Student: The target is a DinB superfamily protein from Bacteroidota: MLSSILASFYERDIRKLIEEINLFKNEENLWKTHGSLKNSSGNLALHIIGGTNYLFGTVLAQTGYVRDRDQEFIRKGVPRKDLVTQLEELIPIINKTVKDLTPDQLEADYPLVFDGAKRSKSYLFVQLLTHLNYHLGQVNYLRRVLE

The starting minibinder is: SRLSDPELRREVARAILELFETFEDFVDIEEYVDPEVLRRVRSLARKVLRGEGVSEEELEEARRIAREFAEELLKRGRGVNPAAVYRILRRLEQ

This is the structural model for those sequences.
């Protein structure tokens, strides 16, 4: 079923991001950029944490998470352990909000306007999965360049 | 420049904020605009809406940054809704 496939890929890529964060030999490199790149791996991780907590946790699961999107890109020096813990906490949120959706529930509209229009949950979930994988790739390359 | 007109100033400020709010959950704005610059631009627009002192020069620079972001969204074709971008861009430019 598509909902369980989506949830499994989210878990896969969240765990791969955790793995990438743990592969940094020098923790300070999580907060460095390279060349014309504007965002560090730590900031990309904070962005995934904040976006997933908000779009799945706050909006779909009513977890009460309050997003500060600006801080996802400005904040530095969050301990590696805290990044890993916060990423791990996303997995049960994804499972709660995605994994067991029926086909009808998956094709129902996401509660908020997205990209200037109403979109189905399936549309948003696929979009956000590709976004997660995109940033995972950026983190992988930043790690390999800096170390 | 028409940015001495109070109604136009507020209209431009609203368009700036709407541009970023419309796309922030879909687009990584920070790949186009430095995060600290983005924060300043949004702060300036909010000040205009509160009736606080913002010079014409400051607001014109904020408008330019927002316009450049909107134009990059259209050029890159990253699956954004171009009608939403054009609608906001028209308001930004008047």
């Amino acid at each position: 079923m598509l909902s369980s496939i989506l949830a499994s890929f989210y878990e896969r890529d969240i765990r791969k991001l955790i793995e990438e964060i743990n592969l940094f030999k020098n923790e300070e490199n999580l907060w460095k950029t390279h060349g014309s790149l504007k965002n560090s791996s730590g900031n990309l991780a904070l962005h995934i944490i904040g976006g997933t907590n908000y779009l799945f946790g706050t909006v779909l699961a009513q977890t009460g998470y309050v997003r500060d999107r600006d801080q996802e890109f400005i904040r530095k020096g969050v301990p590696r352990k805290d990044l890993v813990t916060q990423l791990e906490e996303l997995i049960p949120i994804i499972n709660k909000t995605v994994k067991d959706l029926t086909p009808d529930q998956l094709e129902a509209d996401y509660p908020l306007v997205f990209d200037g229009a109403k979109r189905s949950k399936s549309y948003l979930f696929v979009q956000l999965l590709t976004h997660l994988n995109y940033h995972l790739g950026q983190v992988n390359y930043l790690r390999r360049v800096l170390e | 420049s028409r940015l001495s007109d109070p109604e136009l100033r507020r209209e431009v400020a609203r368009a700036i904020l709407e541009l970023f709010e419309t796309f922030e959950d879909f687009v990584d704005i920070e790949e186009y605009v430095d995060p600290e610059v983005l924060r300043r631009v949004r702060s300036l627009a909010r000040k205009v809406l509160r009736g606080e002192g913002v010079s014409e020069e400051e607001l014109e620079e904020a408008r330019r940054i927002a316009r450049e972001f909107a134009e990059e969204l259209l050029k890159r074709g990253r699956g954004v809704n171009p009608a939403a971008v054009y609608r906001i861009l028209r308001r930004l430019e008047q």

Tutor: All the structures and binding effects here come from computation, with nothing measured.

Student: What happens with tyrosine in place of the binder's Glu24, valine in place of Asp25 and aspartate in place of Glu30?

Tutor: The trial is predicted to be severely damaging, leaving no reliable bound structure. Glu24, in the first helix, hydrogen-bonds through its backbone to the target's Arg69, while the loop residues Asp25 and Glu30 form salt bridges with the target's Arg67 and Arg69. Disturbing this acidic patch may be the cause, but no single swap can be blamed.

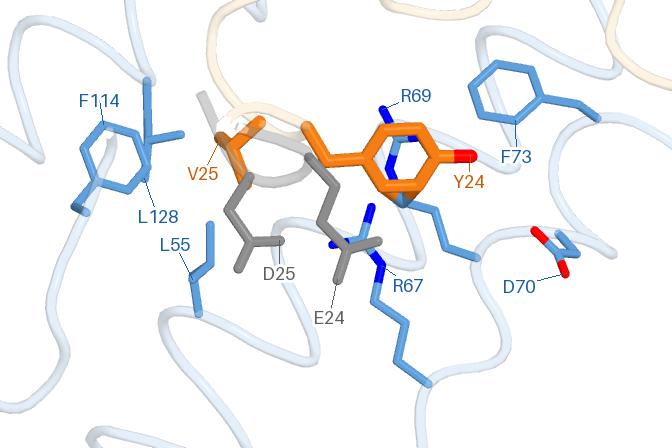
The swaps to Tyr24 and Val25 near the target's Leu55, Arg67 and Arg69, with old side chains gray, new ones orange and target residues blue. The close-ups each come from a single predicted structure, whose polar contacts are dashed; the text counts only contacts that most of the models share.

Student: And tyrosine in place of Phe23, in the first helix?

Tutor: That is predicted to be tolerated. Tyrosine still rests against the target's Asp115 and adds a hydrogen bond to it, but the binder's Asp25 and Phe26 lose contact with the target's Phe114, perhaps offsetting the gain. We keep the starting sequence as the working design.

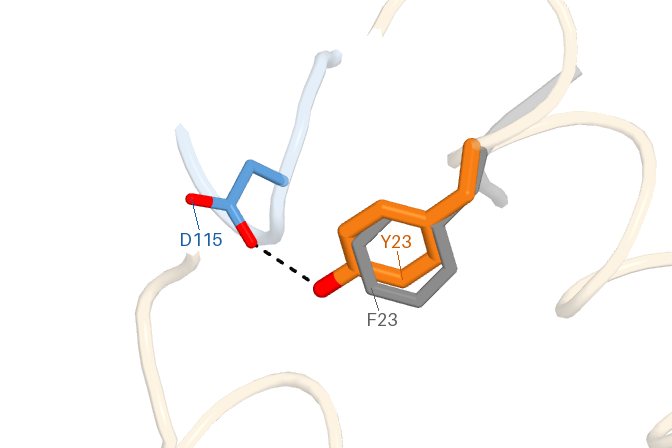
Tyrosine in place of Phe23, beside the target's Asp115.

Student: What about valine in place of Ile29, alanine in place of Glu30 and proline in place of Gly79?

Tutor: This variant is far less likely to bind, by the model, and has no trustworthy placement. Ile29 and Gly79 only graze the target, whereas alanine removes Glu30's salt bridge. Proline could also strain its loop, so the cause stays open.

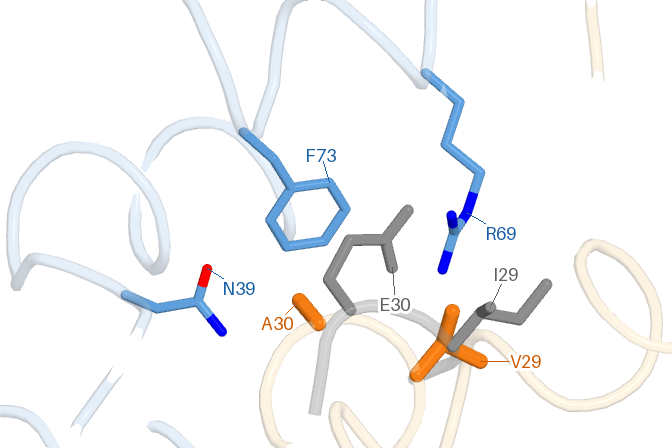
The swaps to Val29 and Ala30, with the target's Asn39, Arg69 and Phe73.

Student: Suppose we put glutamine in place of Glu30, glutamate in place of Asp34 and arginine in place of Tyr86?

Tutor: Predicted binding is about unchanged, so the working design stays. Gln30 still lies against the target's Phe73 and holds its Arg69 by a hydrogen bond. The longer Glu34 reaches the target's Lys38 for a salt bridge, and position 86 stays clear of the interface. The charge at 30 seems dispensable, at least in this combination.

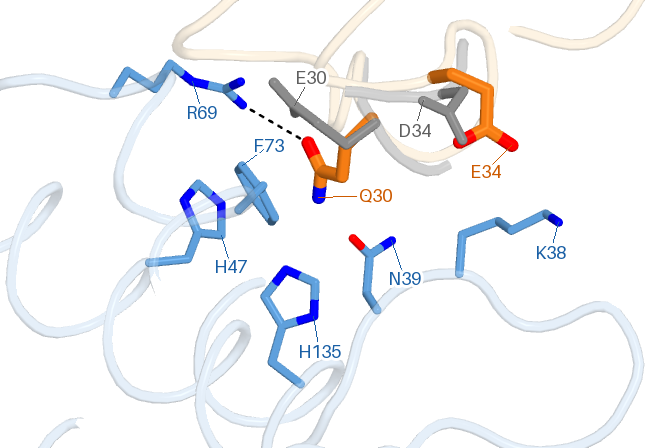
The swaps to Gln30 and Glu34, with the target's Lys38, Arg69 and Phe73.

Student: How does aspartate in place of Pro35 fare?

Tutor: It is predicted to impair binding greatly, with no convincing complex. Pro35, in the second helix, sits against the target's Phe73. A charged group is probably a poor partner for that aromatic ring.

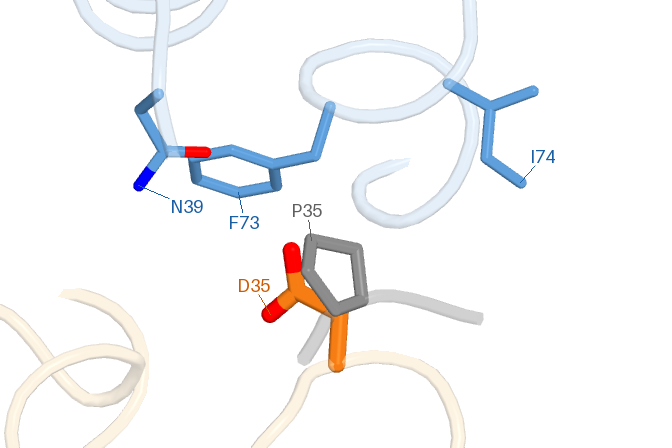
Aspartate in place of Pro35, near the target's Phe73 and Ile74.

Student: And tyrosine in place of Asn81?

Tutor: The swap is predicted to weaken binding sharply, and the binder's position becomes uncertain. Asn81, in a loop, nestles against the target's Asp115 with a backbone hydrogen bond. A bulky ring may not fit so close.

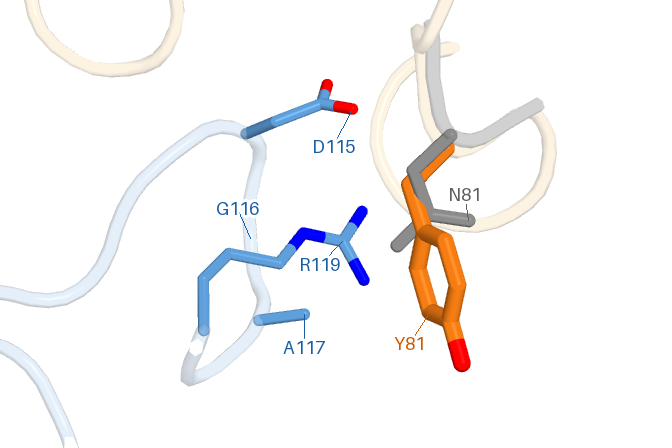
Tyrosine in place of Asn81, by the target's Asp115, Gly116 and Arg119.

Student: What of tyrosine in place of Asp28, valine in place of Glu30 and tryptophan in place of Pro35?

Tutor: Together they are predicted to be highly damaging, and no dependable arrangement emerges. The loop residue Asp28 hydrogen-bonds to the target's His47, His131 and His135, a polar cluster that tyrosine might crowd. Both contacts with the target's Phe73 change too, so the effects can't be separated.

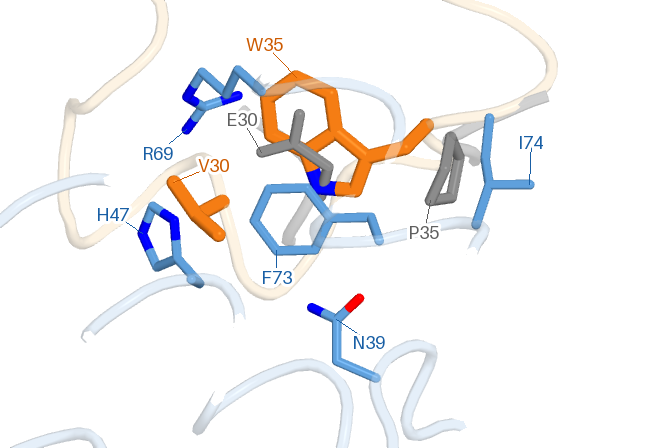
The swaps to Val30 and Trp35, with the target's Arg69, Phe73 and Ile74.

Student: What does aspartate in place of Glu31 do?

Tutor: It is predicted to be tolerated, without displacing the working design. The shorter loop side chain keeps the hydrogen bond to the target's Tyr134, but loses the packing on that ring and the bond to the target's Gln138. Those extras apparently matter little here.

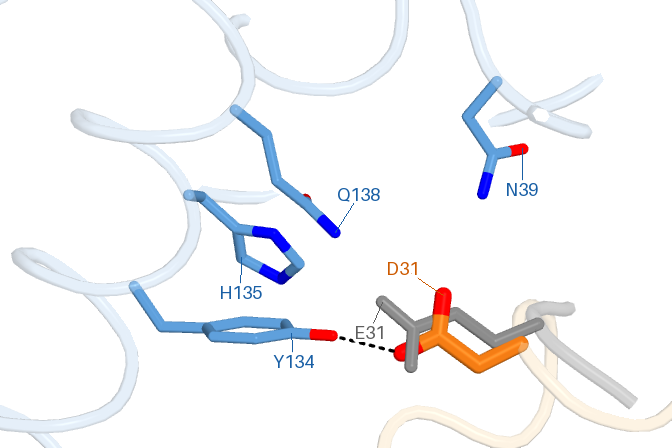
Aspartate in place of Glu31, near the target's Tyr134 and Gln138.

Student: And asparagine in place of Thr22, serine in place of Asp28 and glutamate in place of Ala84?

Tutor: By the model, this variant is much less likely to bind, and it finds no clear seat. Serine may be too short for the target's histidines. Thr22 and Ala84 only brush the target's loop around Asp115 and Gly116, but an added acid there could be repelled. Either explanation is possible.

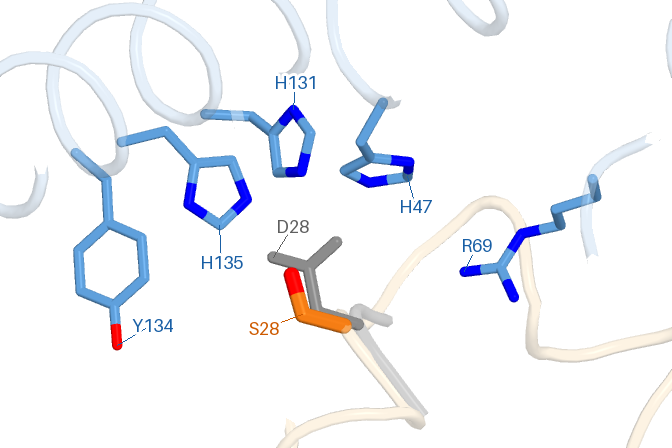
Serine in place of Asp28, laid onto the earlier design's pose, with the target's His47, His131 and His135.

Student: What about phenylalanine in place of Leu38, in the second helix?

Tutor: That is predicted to be advantageous, and it enters the working design. Leucine makes no lasting target contact, and phenylalanine only skims the target's Arg69 and Asp70. Such light contact doesn't really explain the gain.

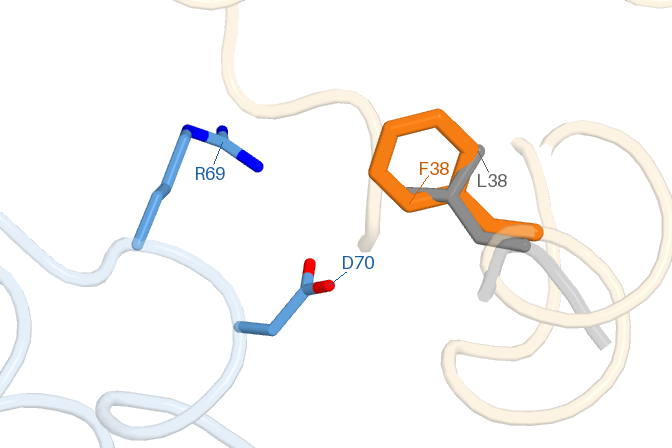
Phenylalanine in place of Leu38, near the target's Arg69 and Asp70.

Student: Then threonine in place of Val27, glutamate in place of Asp28 and methionine in place of Phe38?

Tutor: These are predicted to weaken binding, so we drop them. Position 27 loses its backbone hydrogen bond to the target's Arg69, and Met38 makes no steady contact. Glu28 keeps the bond to the target's His135 and leans on its Tyr134, but lets go of His47 and His131. Length may matter as well as charge, though that swap isn't isolated.

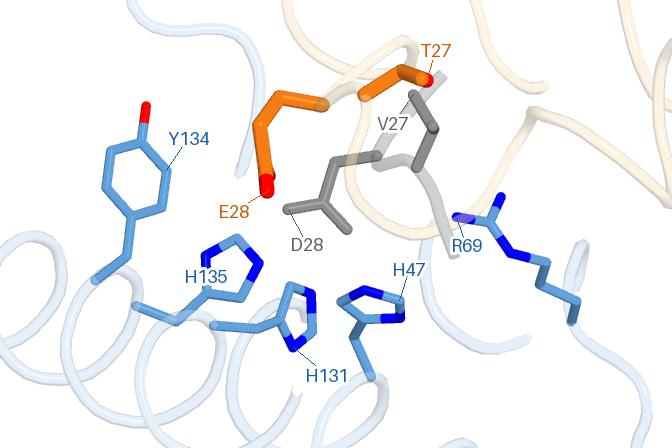
The swaps to Thr27 and Glu28, with the target's Arg69, His47, His131 and His135.

Student: How about phenylalanine in place of Asp25?

Tutor: Binding is predicted to be impaired, and Asp25 stays. The ring settles on the target's Leu55 and Phe114, and its backbone bonds to the target's Gln127. But the salt bridge to Arg67 goes, as do backbone hydrogen bonds from the binder's Glu24 and Asn81. The added packing seems not to repay those polar losses.

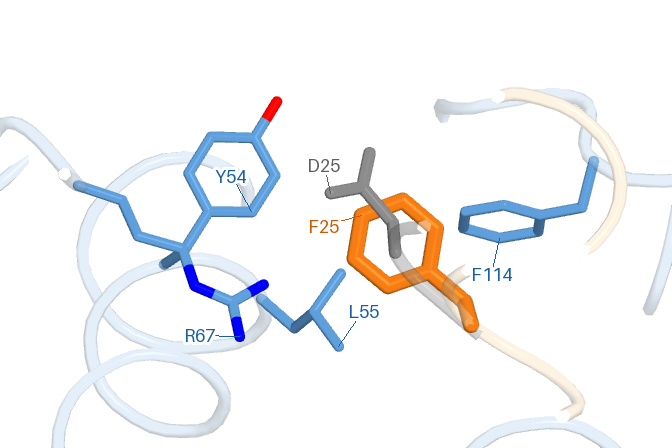
Phenylalanine in place of Asp25, among the target's Leu55, Arg67 and Phe114.

Student: What happens with serine in place of Glu30, valine in place of Arg39 and glutamate in place of Lys75?

Tutor: They are predicted to strengthen binding greatly, and all join the working design. Ser30 trades contacts with the target's Arg69 and Phe73 for a hydrogen bond to its Asn39. The binder's Val39, in the second helix, keeps arginine's packing on the target's Asp70 and Ile74 and adds Phe73, plausibly suiting that largely nonpolar patch. Glu75 stays off the interface.

The whole binder also shifts. Its Glu24 gains a salt bridge to the target's Arg67 and moves its backbone bond from Arg69 to His47, while its Asp28 releases His47 and His131. No one swap can take the credit.

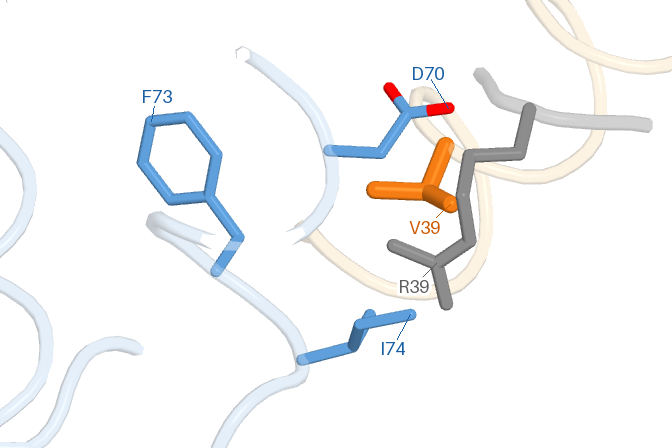
Valine in place of Arg39, with the target's Asp70, Phe73 and Ile74.

Student: And aspartate in place of Glu24?

Tutor: Heavy damage is predicted, so Glu24 stays. Aspartate still pairs with the target's Arg69 but loses the Arg67 salt bridge and the backbone bond to His47. The binder's Phe26, Glu31 and Asn81 lose contacts too. The charge is the same, so glutamate's reach probably matters.

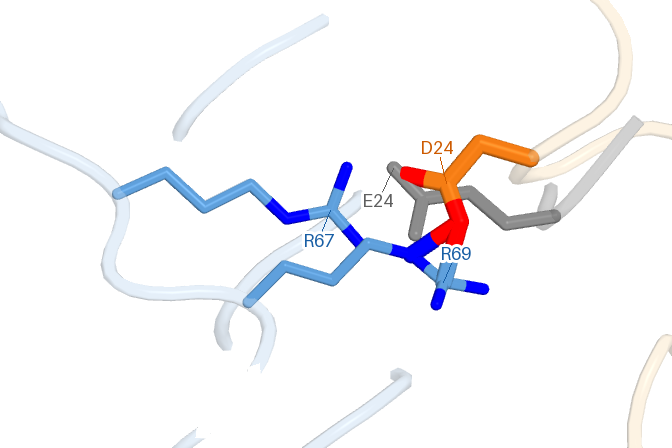
Aspartate in place of Glu24, with the target's Arg67 and Arg69.

Student: What about methionine in place of Asp25, alanine in place of Ser30 and valine in place of Arg42?

Tutor: The set is predicted to impair binding severely, and we drop it. Met25 lies on the target's Leu55 and Phe114 but forfeits the Arg67 salt bridge and a backbone bond to His131. Ala30 loses the hydrogen bond to the target's Asn39, and Val42 the salt bridge to its Asp70. Each swap removes a polar link, so they may share the blame.

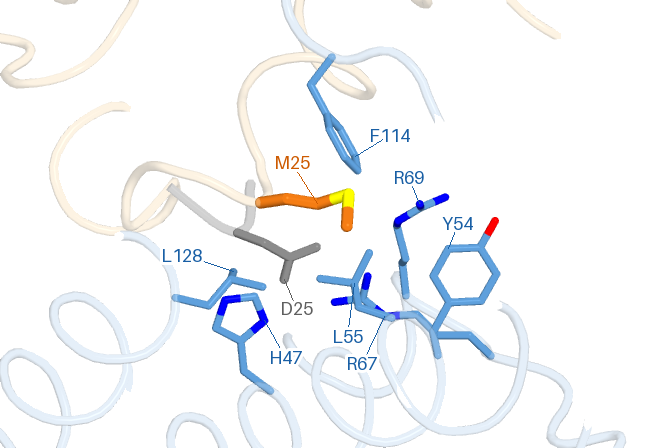
Methionine in place of Asp25, with the target's Leu55, Arg67 and Phe114.

Student: Which design comes out best overall?

Tutor: The one carrying Ser30, Phe38, Val39 and Glu75, which is far more likely to bind than the start, by the model, and has a confidently predicted interface: SRLSDPELRREVARAILELFETFEDFVDISEYVDPEVFVRVRSLARKVLRGEGVSEEELEEARRIAREFAEELLERGRGVNPAAVYRILRRLEQ

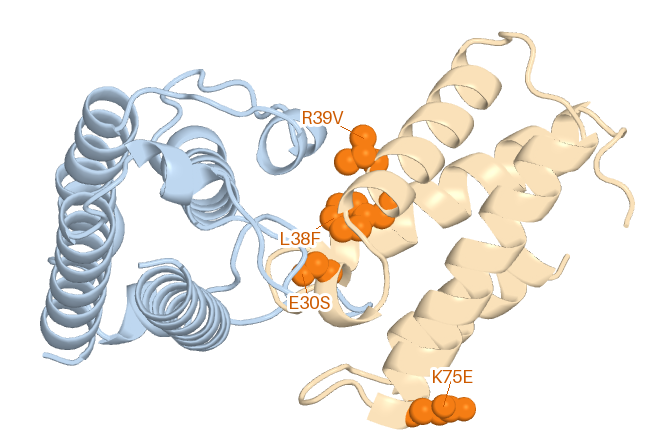
The whole final complex, with the target pale blue, the binder pale orange and side chains that differ from the start as orange spheres.

Student: So what does this target want from a binder?

Tutor: The predictions favor acids facing the target's Arg67 and Arg69: a long glutamate at 24 and aspartate at 25. The rest of that loop places Phe26 on the target's Phe114, Leu124 and Leu128, Asp28 by its His135 and Gln138, and an acid at 31 on its Tyr134. Serine suits position 30, with support only in combination.

In the second helix, they favor nonpolar Pro35, Phe38 and Val39 around the target's Phe73, with Arg42 and Arg46 pairing with its Asp70. The compact Asn81 holds the target's Asp115 loop.

They argue against shortening Glu24, trading Asp25 for a hydrophobic residue, putting an acid at 35 or placing a bulky ring at 81. Replacing Asp28 also looks risky, though it only ever changes alongside other swaps.